# Antibody replacements against Enhancer of rudimentary homolog

The target is Enhancer of rudimentary homolog from Galdieria, or possibly one domain of it.

Target sequence: MGFSPVLVLVQWNRNKSSKTFYEYPSLEEALQGLCSWYENQLRQVQPHLVRIRYEANDLLHFLQQLTQLECLLYDSREGKYIPYGKEWIKQRMLGFLTRKANMK

The binder is an antibody Fv, starting from: VH: EVQLQQSGVELVRAGSSVKMSCKASGYTFTEYAMNWVKQRPGQGLEWIGYNYLLEGSTTYNEKFKGKTTLTVDKSSNTAYMQLRSLTSEDSAVYFCARDLSKYTMLRFGYWGQGTTLTVSS VL: DIQMTQIPSSLSASLGDRVSISCRASQDVGFARNWYQQKPDGTIKLLIYFIRFLHSGVPSRFSGSGSGTDYSLTISNLEQEDIATYFCQQLSNGQYTFGGGTKLEIK

The predicted pose of the binder on its target:
Amino acid sequence: MGFSPVLVLVQWNRNKSSKTFYEYPSLEEALQGLCSWYENQLRQVQPHLVRIRYEANDLLHFLQQLTQLECLLYDSREGKYIPYGKEWIKQRMLGFLTRKANMK
Amino acid sequence: EVQLQQSGVELVRAGSSVKMSCKASGYTFTEYAMNWVKQRPGQGLEWIGYNYLLEGSTTYNEKFKGKTTLTVDKSSNTAYMQLRSLTSEDSAVYFCARDLSKYTMLRFGYWGQGTTLTVSS
Amino acid sequence: DIQMTQIPSSLSASLGDRVSISCRASQDVGFARNWYQQKPDGTIKLLIYFIRFLHSGVPSRFSGSGSGTDYSLTISNLEQEDIATYFCQQLSNGQYTFGGGTKLEIK
């Protein structure tokens, strides 16, 4: 009780004050959260577009540019968070986006 | 292969209007934005605006509102830019450029060869 | 309005040299920052997008880096075909802004 299953640690740019973390109840919600971050960036740079759509590869490049990005999964058996880096996140993101496309 | 073929050199009088074209081939014209860019001699590039056919919208750089009209002809896969009330400040090379992605307008992946406009008094 | 400063405005270097061109925005505009090459005949190509990713067909001697307000284009092992003018670009709030350009000459 009190431990979020998933934490996402992020540093948006080289300014250390951009470092923060987000809590999610599942990996799928964390991956959706990353998509929402990119979608918010797209809205900021392209405010004239009615719909936000994008190619998976562009999202992956956006994630690769972040100064820091780690996904921490709580392992209740070990009582600790297990960190996963950008490459692991990108692979899980590809699977997640594929599943979302097939559901539509 | 994606190709953008622009109309030829234009020599026009100050005060008149001109309409230049950009004919697209090698892709589905109606799925991508077409941008226009101005380059004056010895100066950098200025973005003018785009037509985004997937949404049916047109967006202008505020500096060029009132000066330009961007249109498309879907049947001929051709984008047009009209400049009105021409002055010597409008003498430039004008490029059309397609975005790399059909969903986002983030980078100009394909460029036409440019149309040179000379405005005479 | 976001100001763009591209430095230097011109650059002379030798074949095989490594050169860098920088752009500074007046404020941090995020990830949508690109580099274009304009050859002497006037043709323009996308080189690098989103600060560091090479567009298809661009030689690996081109690279991009940066964060915050500053970003740069580096060309290593200069070749004759690299004679061109280089422009940075950024997208913010629906507006594209280009740097003033850097004319590269091989001496």
């Amino acid at each position: 009780m009190g431990f979020s299953p998933v934490l996402v640690l992020v540093q948006w740019n080289r300014n250390k004050s951009s470092k923060t973390f987000y809590e999610y109840p599942s990996l799928e919600e964390a991956l959706q959260g990353l998509c929402s971050w990119y979608e918010n960036q797209l809205r900021q740079v392209q405010p004239h577009l009615v719909r936000i759509r994008y190619e998976a590869n562009d999202l992956l490049h956006f994630l690769q540019q972040l100064t820091q990005l780690e996904c921490l999964l709580y392992d209740s058996r070990e009582g600790k968070y297990i960190p996963y880096g950008k490459e692991w996140i990108k692979q899980r993101m590809l699977g997640f986006l594929t599943r979302k496309a097939n559901m539509k | 292969e994606v190709q953008l073929q622009q109309s030829g050199v234009e020599l026009v009088r100050a005060g008149s209007s001109v309409k230049m074209s950009c004919k697209a081939s090698g892709y589905t014209f109606t799925e991508y934005a077409m941008n226009w860019v101005k380059q004056r001699p010895g100066q950098g590039l200025e973005w003018i605006g785009y037509n985004y056919l997937l949404e049916g919208s047109t967006t202008y750089n505020e500096k060029f509102k009132g000066k330009t009209t961007l249109t498309v002809d879907k049947s001929s896969n051709t984008a047009y830019m009209q400049l009105r009330s021409l002055t010597s400040e409008d003498s430039a090379v004008y490029f059309c450029a397609r975005d790399l992605s059909k969903y986002t307008m983030l980078r100009f992946g394909y460029w036409g060869q440019g149309t040179t406009l000379t405005v005479s008094s | 309005d976001i100001q763009m400063t591209q430095i230097p405005s011109s650059l002379s270097a030798s074949l095989g040299d490594r050169v860098s061109i920088s752009c500074r925005a007046s404020q941090d505009v995020g990830f949508a920052r690109n580099w274009y090459q304009q050859k002497p005949d006037g043709t323009i190509k996308l080189l690098i997008y989103f600060i560091r990713f090479l567009h298809s067909g661009v030689p690996s001697r081109f690279s991009g880096s940066g964060s915050g307000t500053d970003y740069s284009l580096t060309i290593s092992n200069l070749e004759q075909e690299d004679i061109a003018t280089y422009f940075c670009q950024q997208l913010s709030n629906g507006q594209y802004t280009f740097g003033g350009g850097t004319k590269l000459e091989i001496k």

The site includes two helical stretches, Tyr38 to Val45 and Asp58 to Gln65, the loop between them, and Asn13 and Arg14 in another loop. Target residues have no prefix, while H: and L: mark the antibody's heavy and light chains. Numbering is sequential along each chain. All structures and effects here are computed, so they may differ from real binding.

Each candidate is built on the current lead and compared with it, beginning with the starting design.

## H:Tyr52His

Problem: What happens when H:Tyr52His puts a smaller ring in CDR-H2?

Solution: Computed binding goes down. The tyrosine rests against the target's Leu49, whereas histidine hardly reaches it. A smaller, more polar ring probably covers this hydrophobic side chain less well. Hydrogen bonds to Gln46 appear elsewhere, but H:Glu55 loses its bond to the Arg51 backbone.

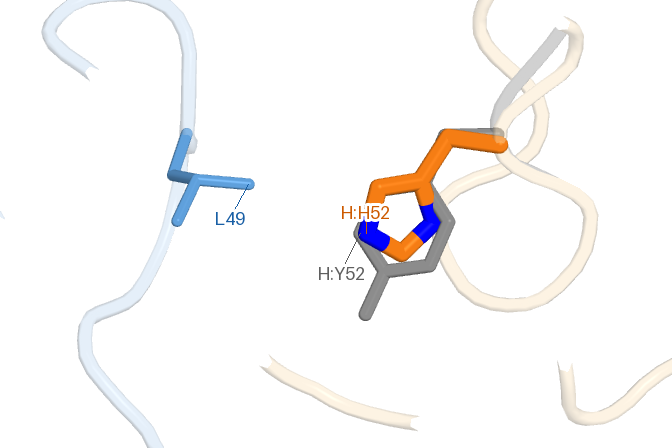
H:Tyr52His, with the old side chain in gray, the new one in orange and the target's Leu49 in blue. Throughout, dashed lines are the polar contacts of just the one model drawn; the discussion ignores those that don't recur across predictions.

## L:Gly94Val

Problem: How does CDR-L3 respond to L:Gly94Val?

Solution: The modelled interface deteriorates. Glycine makes a backbone-to-backbone hydrogen bond with Val45, which valine exchanges for packing against His48. CDR-H2 also loses packing on Leu49 and Val50. A branched residue may be unable to adopt the backbone shape that glycine allows.

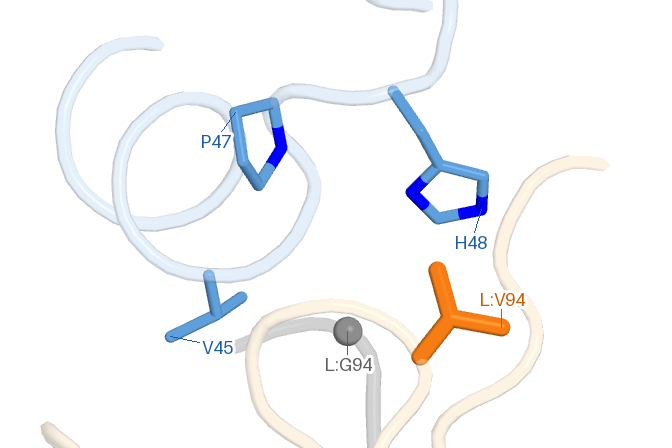
L:Gly94Val beside target residues Val45, Pro47 and His48.

## H:Leu54Ile and L:Leu91Phe

Problem: What comes of pairing H:Leu54Ile in CDR-H2 with L:Leu91Phe in CDR-L3?

Solution: This candidate is a poorer predicted binder. H:Leu54 only grazes Arg53, and isoleucine finds no lasting contact. L:Leu91 lies against Val45, while the bulkier phenylalanine meets Gln46 instead. Contacts with His48 and Asp58 appear elsewhere, but H:Leu106 leaves Leu42. Either replacement could be responsible.

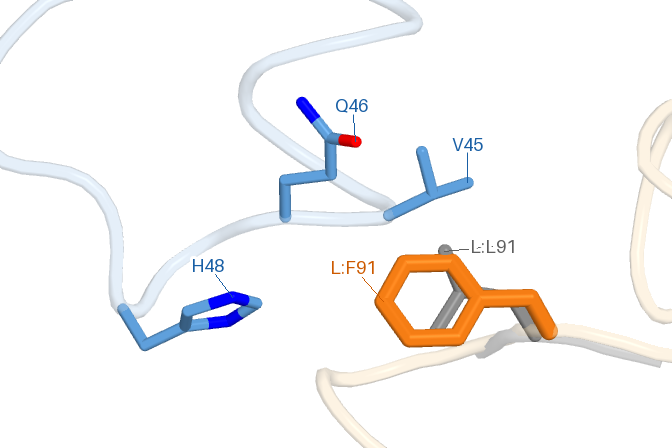
L:Leu91Phe with the target's Val45, Gln46 and His48.

## H:Tyr103Glu and L:Phe31Trp

Problem: How do H:Tyr103Glu in CDR-H3 and L:Phe31Trp in CDR-L1 fare together?

Solution: Computed binding goes down sharply. H:Tyr103 lies along Arg53, Tyr54 and Glu55. Glutamate keeps the first two contacts and bonds to the Glu55 backbone, but brings two negative charges close together. Tryptophan keeps the phenylalanine's contacts with Tyr38, Gln41 and Phe62 and adds Leu42, which H:Leu106 loses. Repulsion and crowding are both plausible, and this pair cannot separate them.

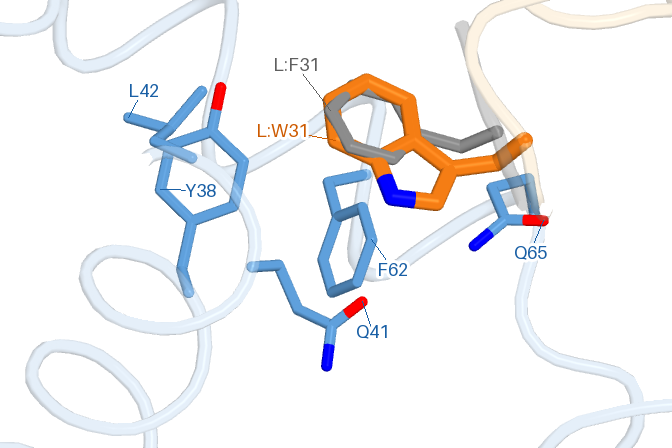
L:Phe31Trp among target residues Tyr38, Gln41, Leu42 and Phe62.

## H:Leu106Arg and L:Arg52Ala

Problem: What follows from H:Leu106Arg in CDR-H3 together with L:Arg52Ala in CDR-L2?

Solution: The calculation strongly disfavors the pair. In the current lead, H:Leu106 sits against Leu42 and Gln46, and L:Arg52 just brushes Gln65. The candidate cannot be placed reliably on the target, so its contacts are unknown, and this result alone singles out neither replacement.

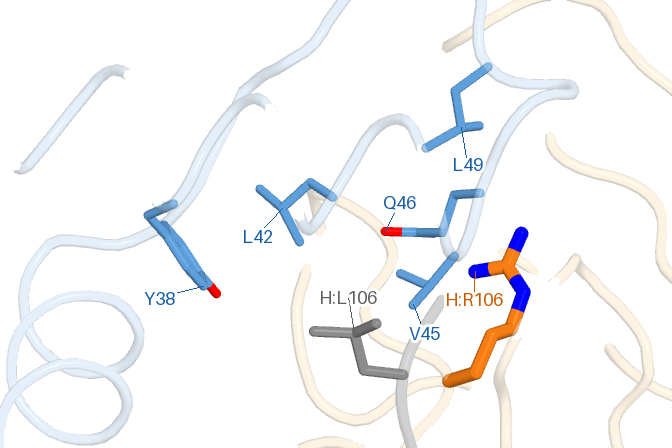
H:Leu106Arg laid onto the current lead's pose, near the target's Tyr38, Leu42, Val45 and Gln46.

## H:Leu106Tyr

Problem: What does H:Leu106Tyr do by placing an aromatic ring at this position?

Solution: It makes a poorer predicted binder. Tyrosine touches Leu42 and Gln46 as leucine does, while L:Tyr49 loses its packing on His61. The local contacts do not explain the decline, although the extra bulk may shift neighboring residues.

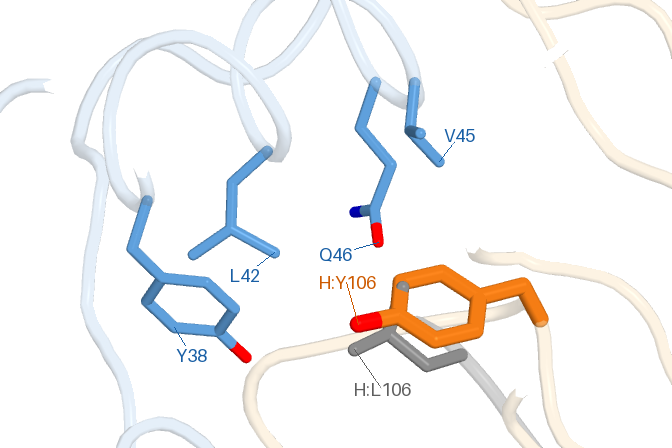
H:Leu106Tyr with target residues Tyr38, Leu42, Val45 and Gln46.

## H:Leu106Arg alone

Problem: How does H:Leu106Arg behave on its own?

Solution: Computed binding goes down steeply. Leucine's packing on Leu42 and Gln46 gives way to a complex with no dependable arrangement. This replacement is thus enough for a large loss without L:Arg52Ala, perhaps because a long, charged side chain is costly to bury beside Leu42.

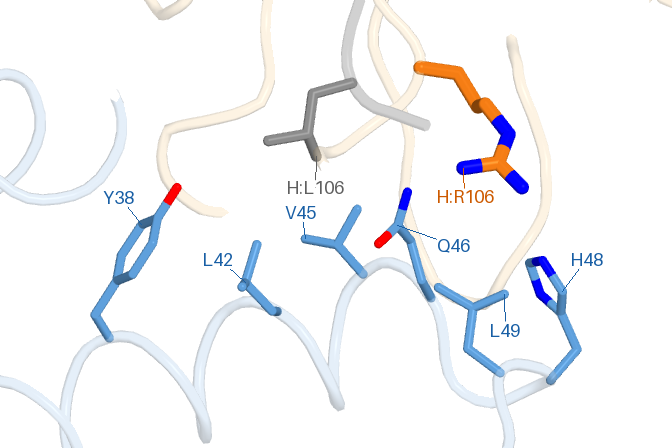
H:Leu106Arg near the target's Leu42, Val45, Gln46 and Leu49.

## H:Thr104Met

Problem: What is the effect of lengthening a CDR-H3 side chain with H:Thr104Met?

Solution: The candidate is disfavored by the calculation. Threonine lightly touches Leu42, Gln46, Arg53 and Asp58. Methionine packs against Leu42 and Asp58, but H:Leu106 loses Leu42 and L:Phe53 loses Gln64. The longer side chain may compete for space that its neighbor already fills.

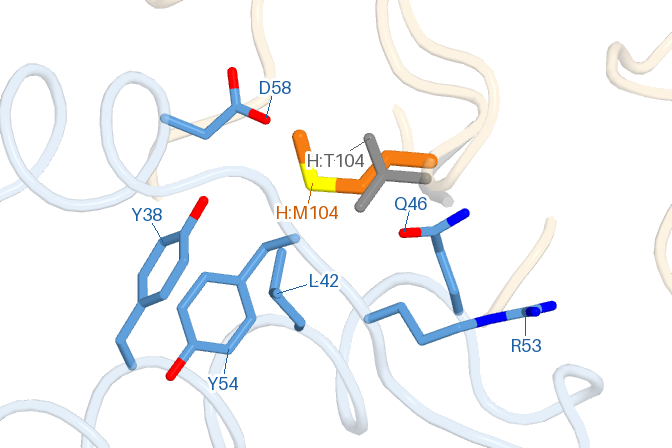
H:Thr104Met amid target residues Leu42, Gln46, Arg53 and Asp58.

## L:Tyr49Ala

Problem: What happens when L:Tyr49Ala trims a framework residue?

Solution: The modelled interface deteriorates badly. Tyrosine both packs against His61 and hydrogen-bonds to it, while alanine has no consistent contact with the target. A methyl group is probably too small to fill the space beside this helix.

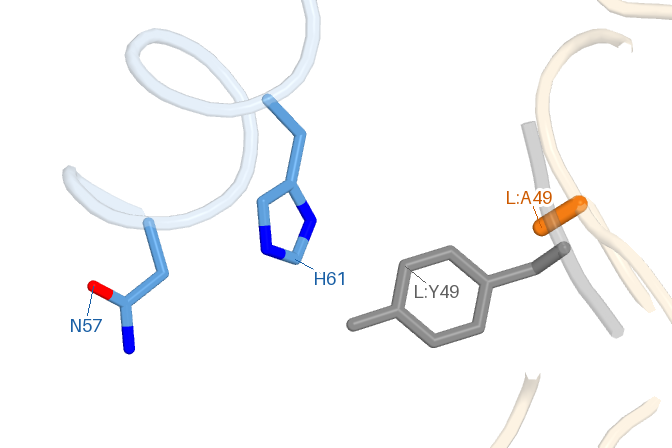
L:Tyr49Ala opposite the target's Asn57 and His61.

## H:Tyr50Phe and H:Lys102Asn

Problem: Where does combining H:Tyr50Phe in CDR-H2 with H:Lys102Asn in CDR-H3 take the design?

Solution: It becomes a much poorer predicted binder. Tyrosine skims His48 and Leu49, and phenylalanine settles against His48. Neither H:Lys102 nor its replacement holds a steady contact. The pair removes a hydroxyl and a positive charge, but the contacts do not account for so large a drop.

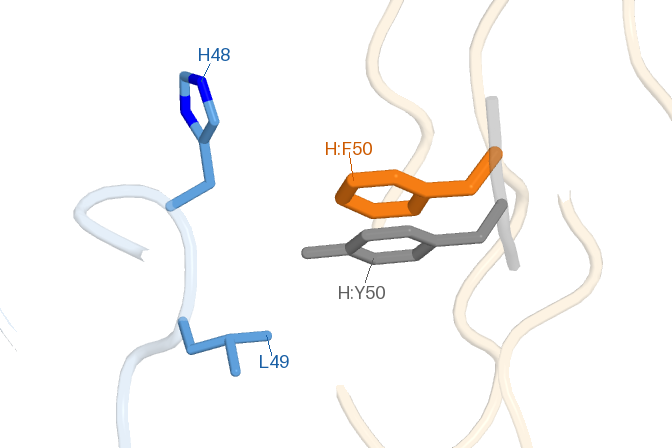
H:Tyr50Phe next to target residues His48 and Leu49.

## L:Tyr49His

Problem: How does L:Tyr49His, a change of ring in the framework, turn out?

Solution: Computed binding goes up, and this candidate becomes the current lead. Histidine only grazes His61, without the tyrosine's hydrogen bond. Elsewhere, H:Met105 gains packing and a backbone hydrogen bond with Gln46, and L:Phe31 reaches Val45, while H:Tyr103 loses Glu55 and H:Leu106 loses Gln46. Given the alanine result, a compact ring may fill enough space while letting the surrounding loops settle.

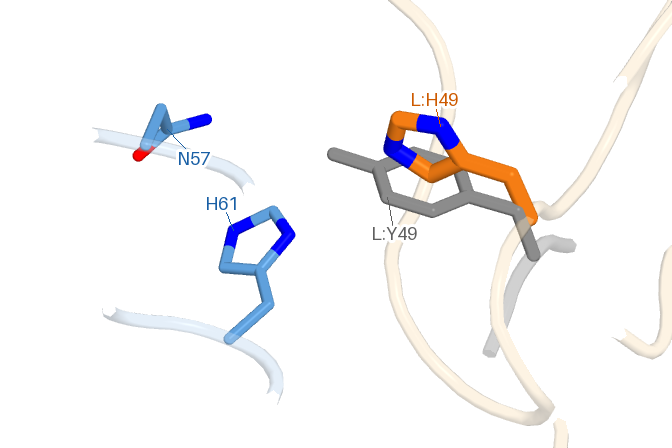
L:Tyr49His with the target's Asn57 and His61.

## H:Leu106Arg with L:His49 in place

Problem: What does H:Leu106Arg do now that the current lead carries L:His49?

Solution: It is again heavily disfavored by the calculation. Leucine rests on Leu42 in the current lead, whereas the arginine candidate has no trustworthy placement. The apparent mismatch with this hydrophobic spot persists despite the framework change.

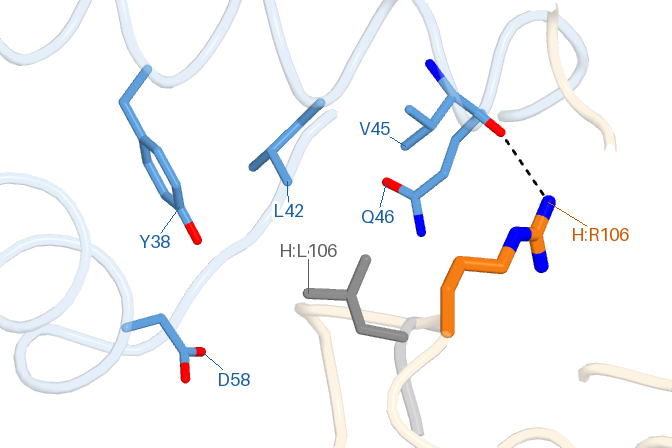
H:Leu106Arg alongside target residues Tyr38, Leu42, Gln46 and Asp58.

## L:Asn93Pro

Problem: What results from introducing proline into CDR-L3 with L:Asn93Pro?

Solution: The modelled interface deteriorates markedly. The asparagine's backbone hydrogen-bonds to the backbones of Gln44 and Val45, while proline makes only glancing contact with them and Pro47. Packing on Val45 and Gln46 is also lost elsewhere. Proline lacks a backbone NH and restricts loop shape, which probably disrupts the pairing.

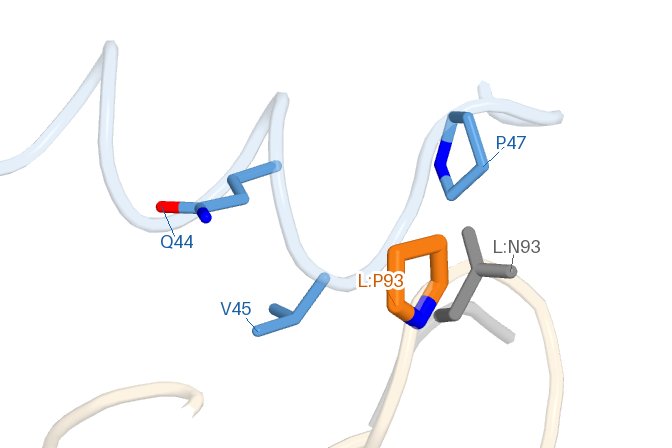
L:Asn93Pro beside the target's Gln44, Val45 and Pro47.

## L:Phe53Tyr

Problem: What does the hydroxyl added by L:Phe53Tyr do in CDR-L2?

Solution: Computed binding stays about level, and the current lead is kept. Phenylalanine lies against His61 and Gln64. Tyrosine stays on His61 and bonds to its backbone but gives up Gln64, so the gain and loss may cancel.

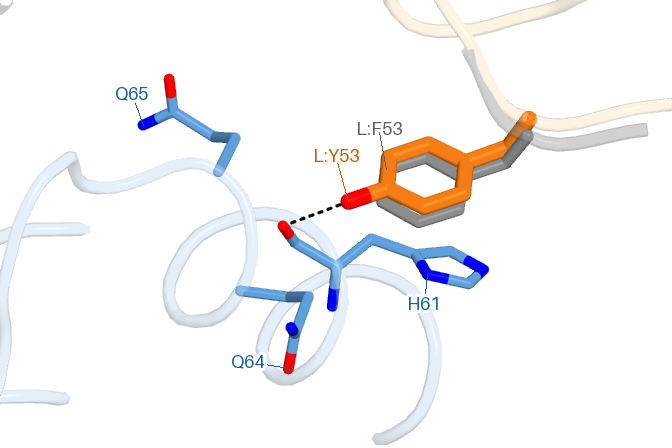
L:Phe53Tyr with target residues His61, Gln64 and Gln65.

## L:Phe53Asn

Problem: How does L:Phe53Asn fare, with a small amide in place of the ring?

Solution: The result is a better predicted binder, which takes over as the current lead. Asparagine bonds to the His61 backbone as tyrosine does, yet keeps packing on both His61 and Gln64, which may explain the difference. In CDR-H3, H:Ser101 gains a hydrogen bond to Asp58 and the H:Lys102 backbone gains one to Glu55, although some packing on Leu42, Val45 and Tyr54 is lost across the interface.

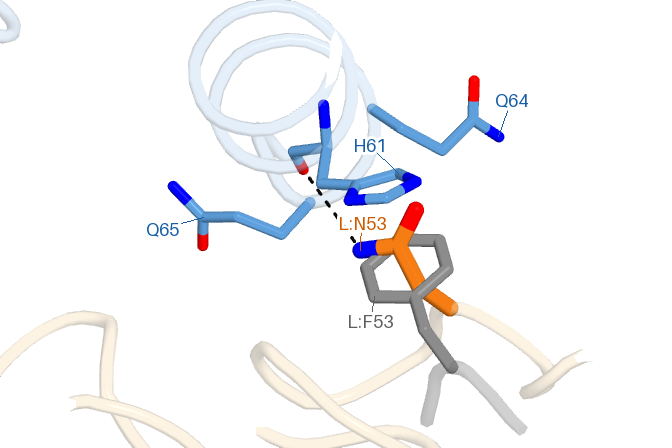
L:Phe53Asn facing the target's His61, Gln64 and Gln65.

## H:Lys102Arg

Problem: What comes of exchanging positive side chains in CDR-H3 through H:Lys102Arg?

Solution: The calculation shows no clear preference, so lysine stays. Both residues pack against Glu55 and bond to it through their backbone. Arginine adds a salt bridge with Glu55, and packing on Tyr54 and Leu42 returns elsewhere. The cost of drawing charged groups out of water may offset these gains.

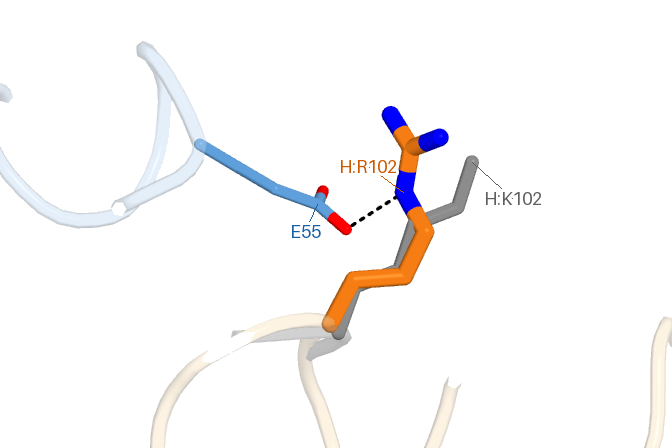
H:Lys102Arg next to the target's Glu55.

## H:Met105Pro and L:Ala32Val

Problem: What is the joint effect of H:Met105Pro in CDR-H3 and L:Ala32Val in CDR-L1?

Solution: The modelled interface improves, and both replacements are carried forward. Methionine rests on Leu49, whereas proline bonds to Gln46 through its backbone. Valine packs against Val45, which alanine scarcely reaches. H:Tyr50 and H:Thr104 also engage Gln46 and H:Leu54 meets Arg53, while a few other contacts disappear. Proline may steady the loop and valine may fill a gap, but neither can be credited separately.

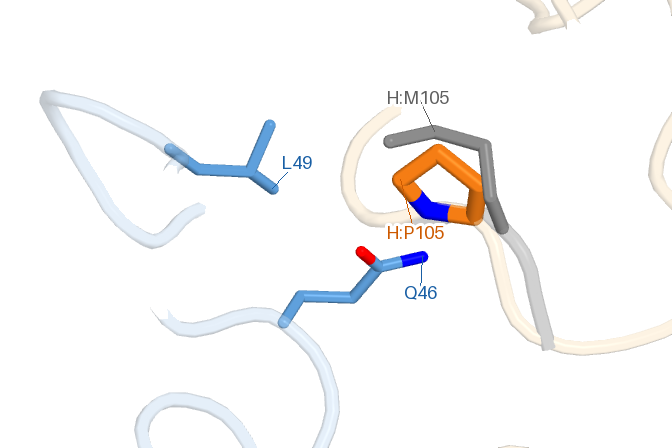
H:Met105Pro with target residues Gln46 and Leu49.

## What this target wants from a binder

The best design overall carries L:Tyr49His, L:Phe53Asn, H:Met105Pro and L:Ala32Val. It is a far better predicted binder than the start, with a confidently modelled interface.

Final design: VH: EVQLQQSGVELVRAGSSVKMSCKASGYTFTEYAMNWVKQRPGQGLEWIGYNYLLEGSTTYNEKFKGKTTLTVDKSSNTAYMQLRSLTSEDSAVYFCARDLSKYTPLRFGYWGQGTTLTVSS VL: DIQMTQIPSSLSASLGDRVSISCRASQDVGFVRNWYQQKPDGTIKLLIHFIRNLHSGVPSRFSGSGSGTDYSLTISNLEQEDIATYFCQQLSNGQYTFGGGTKLEIK

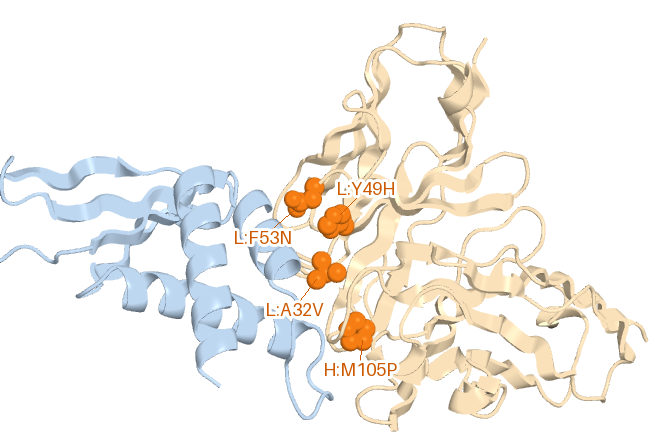
The whole final complex, with the target pale blue, the binder pale orange and side chains that differ from the start as orange spheres.

Around the helix from Tyr38 to Val45, the predictions favor moderately sized hydrophobic side chains: H:Leu106 on Leu42, L:Val32 and L:Leu91 on Val45, and L:Phe31 on Tyr38 and Gln41. They also favor keeping L:Asn93 and L:Gly94, whose backbones pair with that of Val45.

Along the target's central loop, the favored design holds aromatic H:Tyr52 against Leu49 and H:Tyr103 against Arg53 to Glu55. Hydrogen bonds join H:Tyr50 and the H:Pro105 backbone to Gln46, while H:Glu55 and the small H:Thr104 bond to the loop's backbone. At the other helix, H:Arg107 forms a salt bridge with Asp58, and the predictions prefer a compact ring, L:His49, and a small amide, L:Asn53, beside His61.

The calculation most clearly disfavors arginine in place of H:Leu106, proline in place of L:Asn93 and alanine in place of L:Tyr49. Extra bulk at H:Thr104, H:Leu106 or L:Gly94 also lowers computed binding, as does histidine in place of H:Tyr52. A negative charge beside the target's Glu55 is suspect, though tested only in a pair. Across these candidates, an added contact alone does not ensure better predicted binding, so each gain needs weighing against what the rest of the interface loses.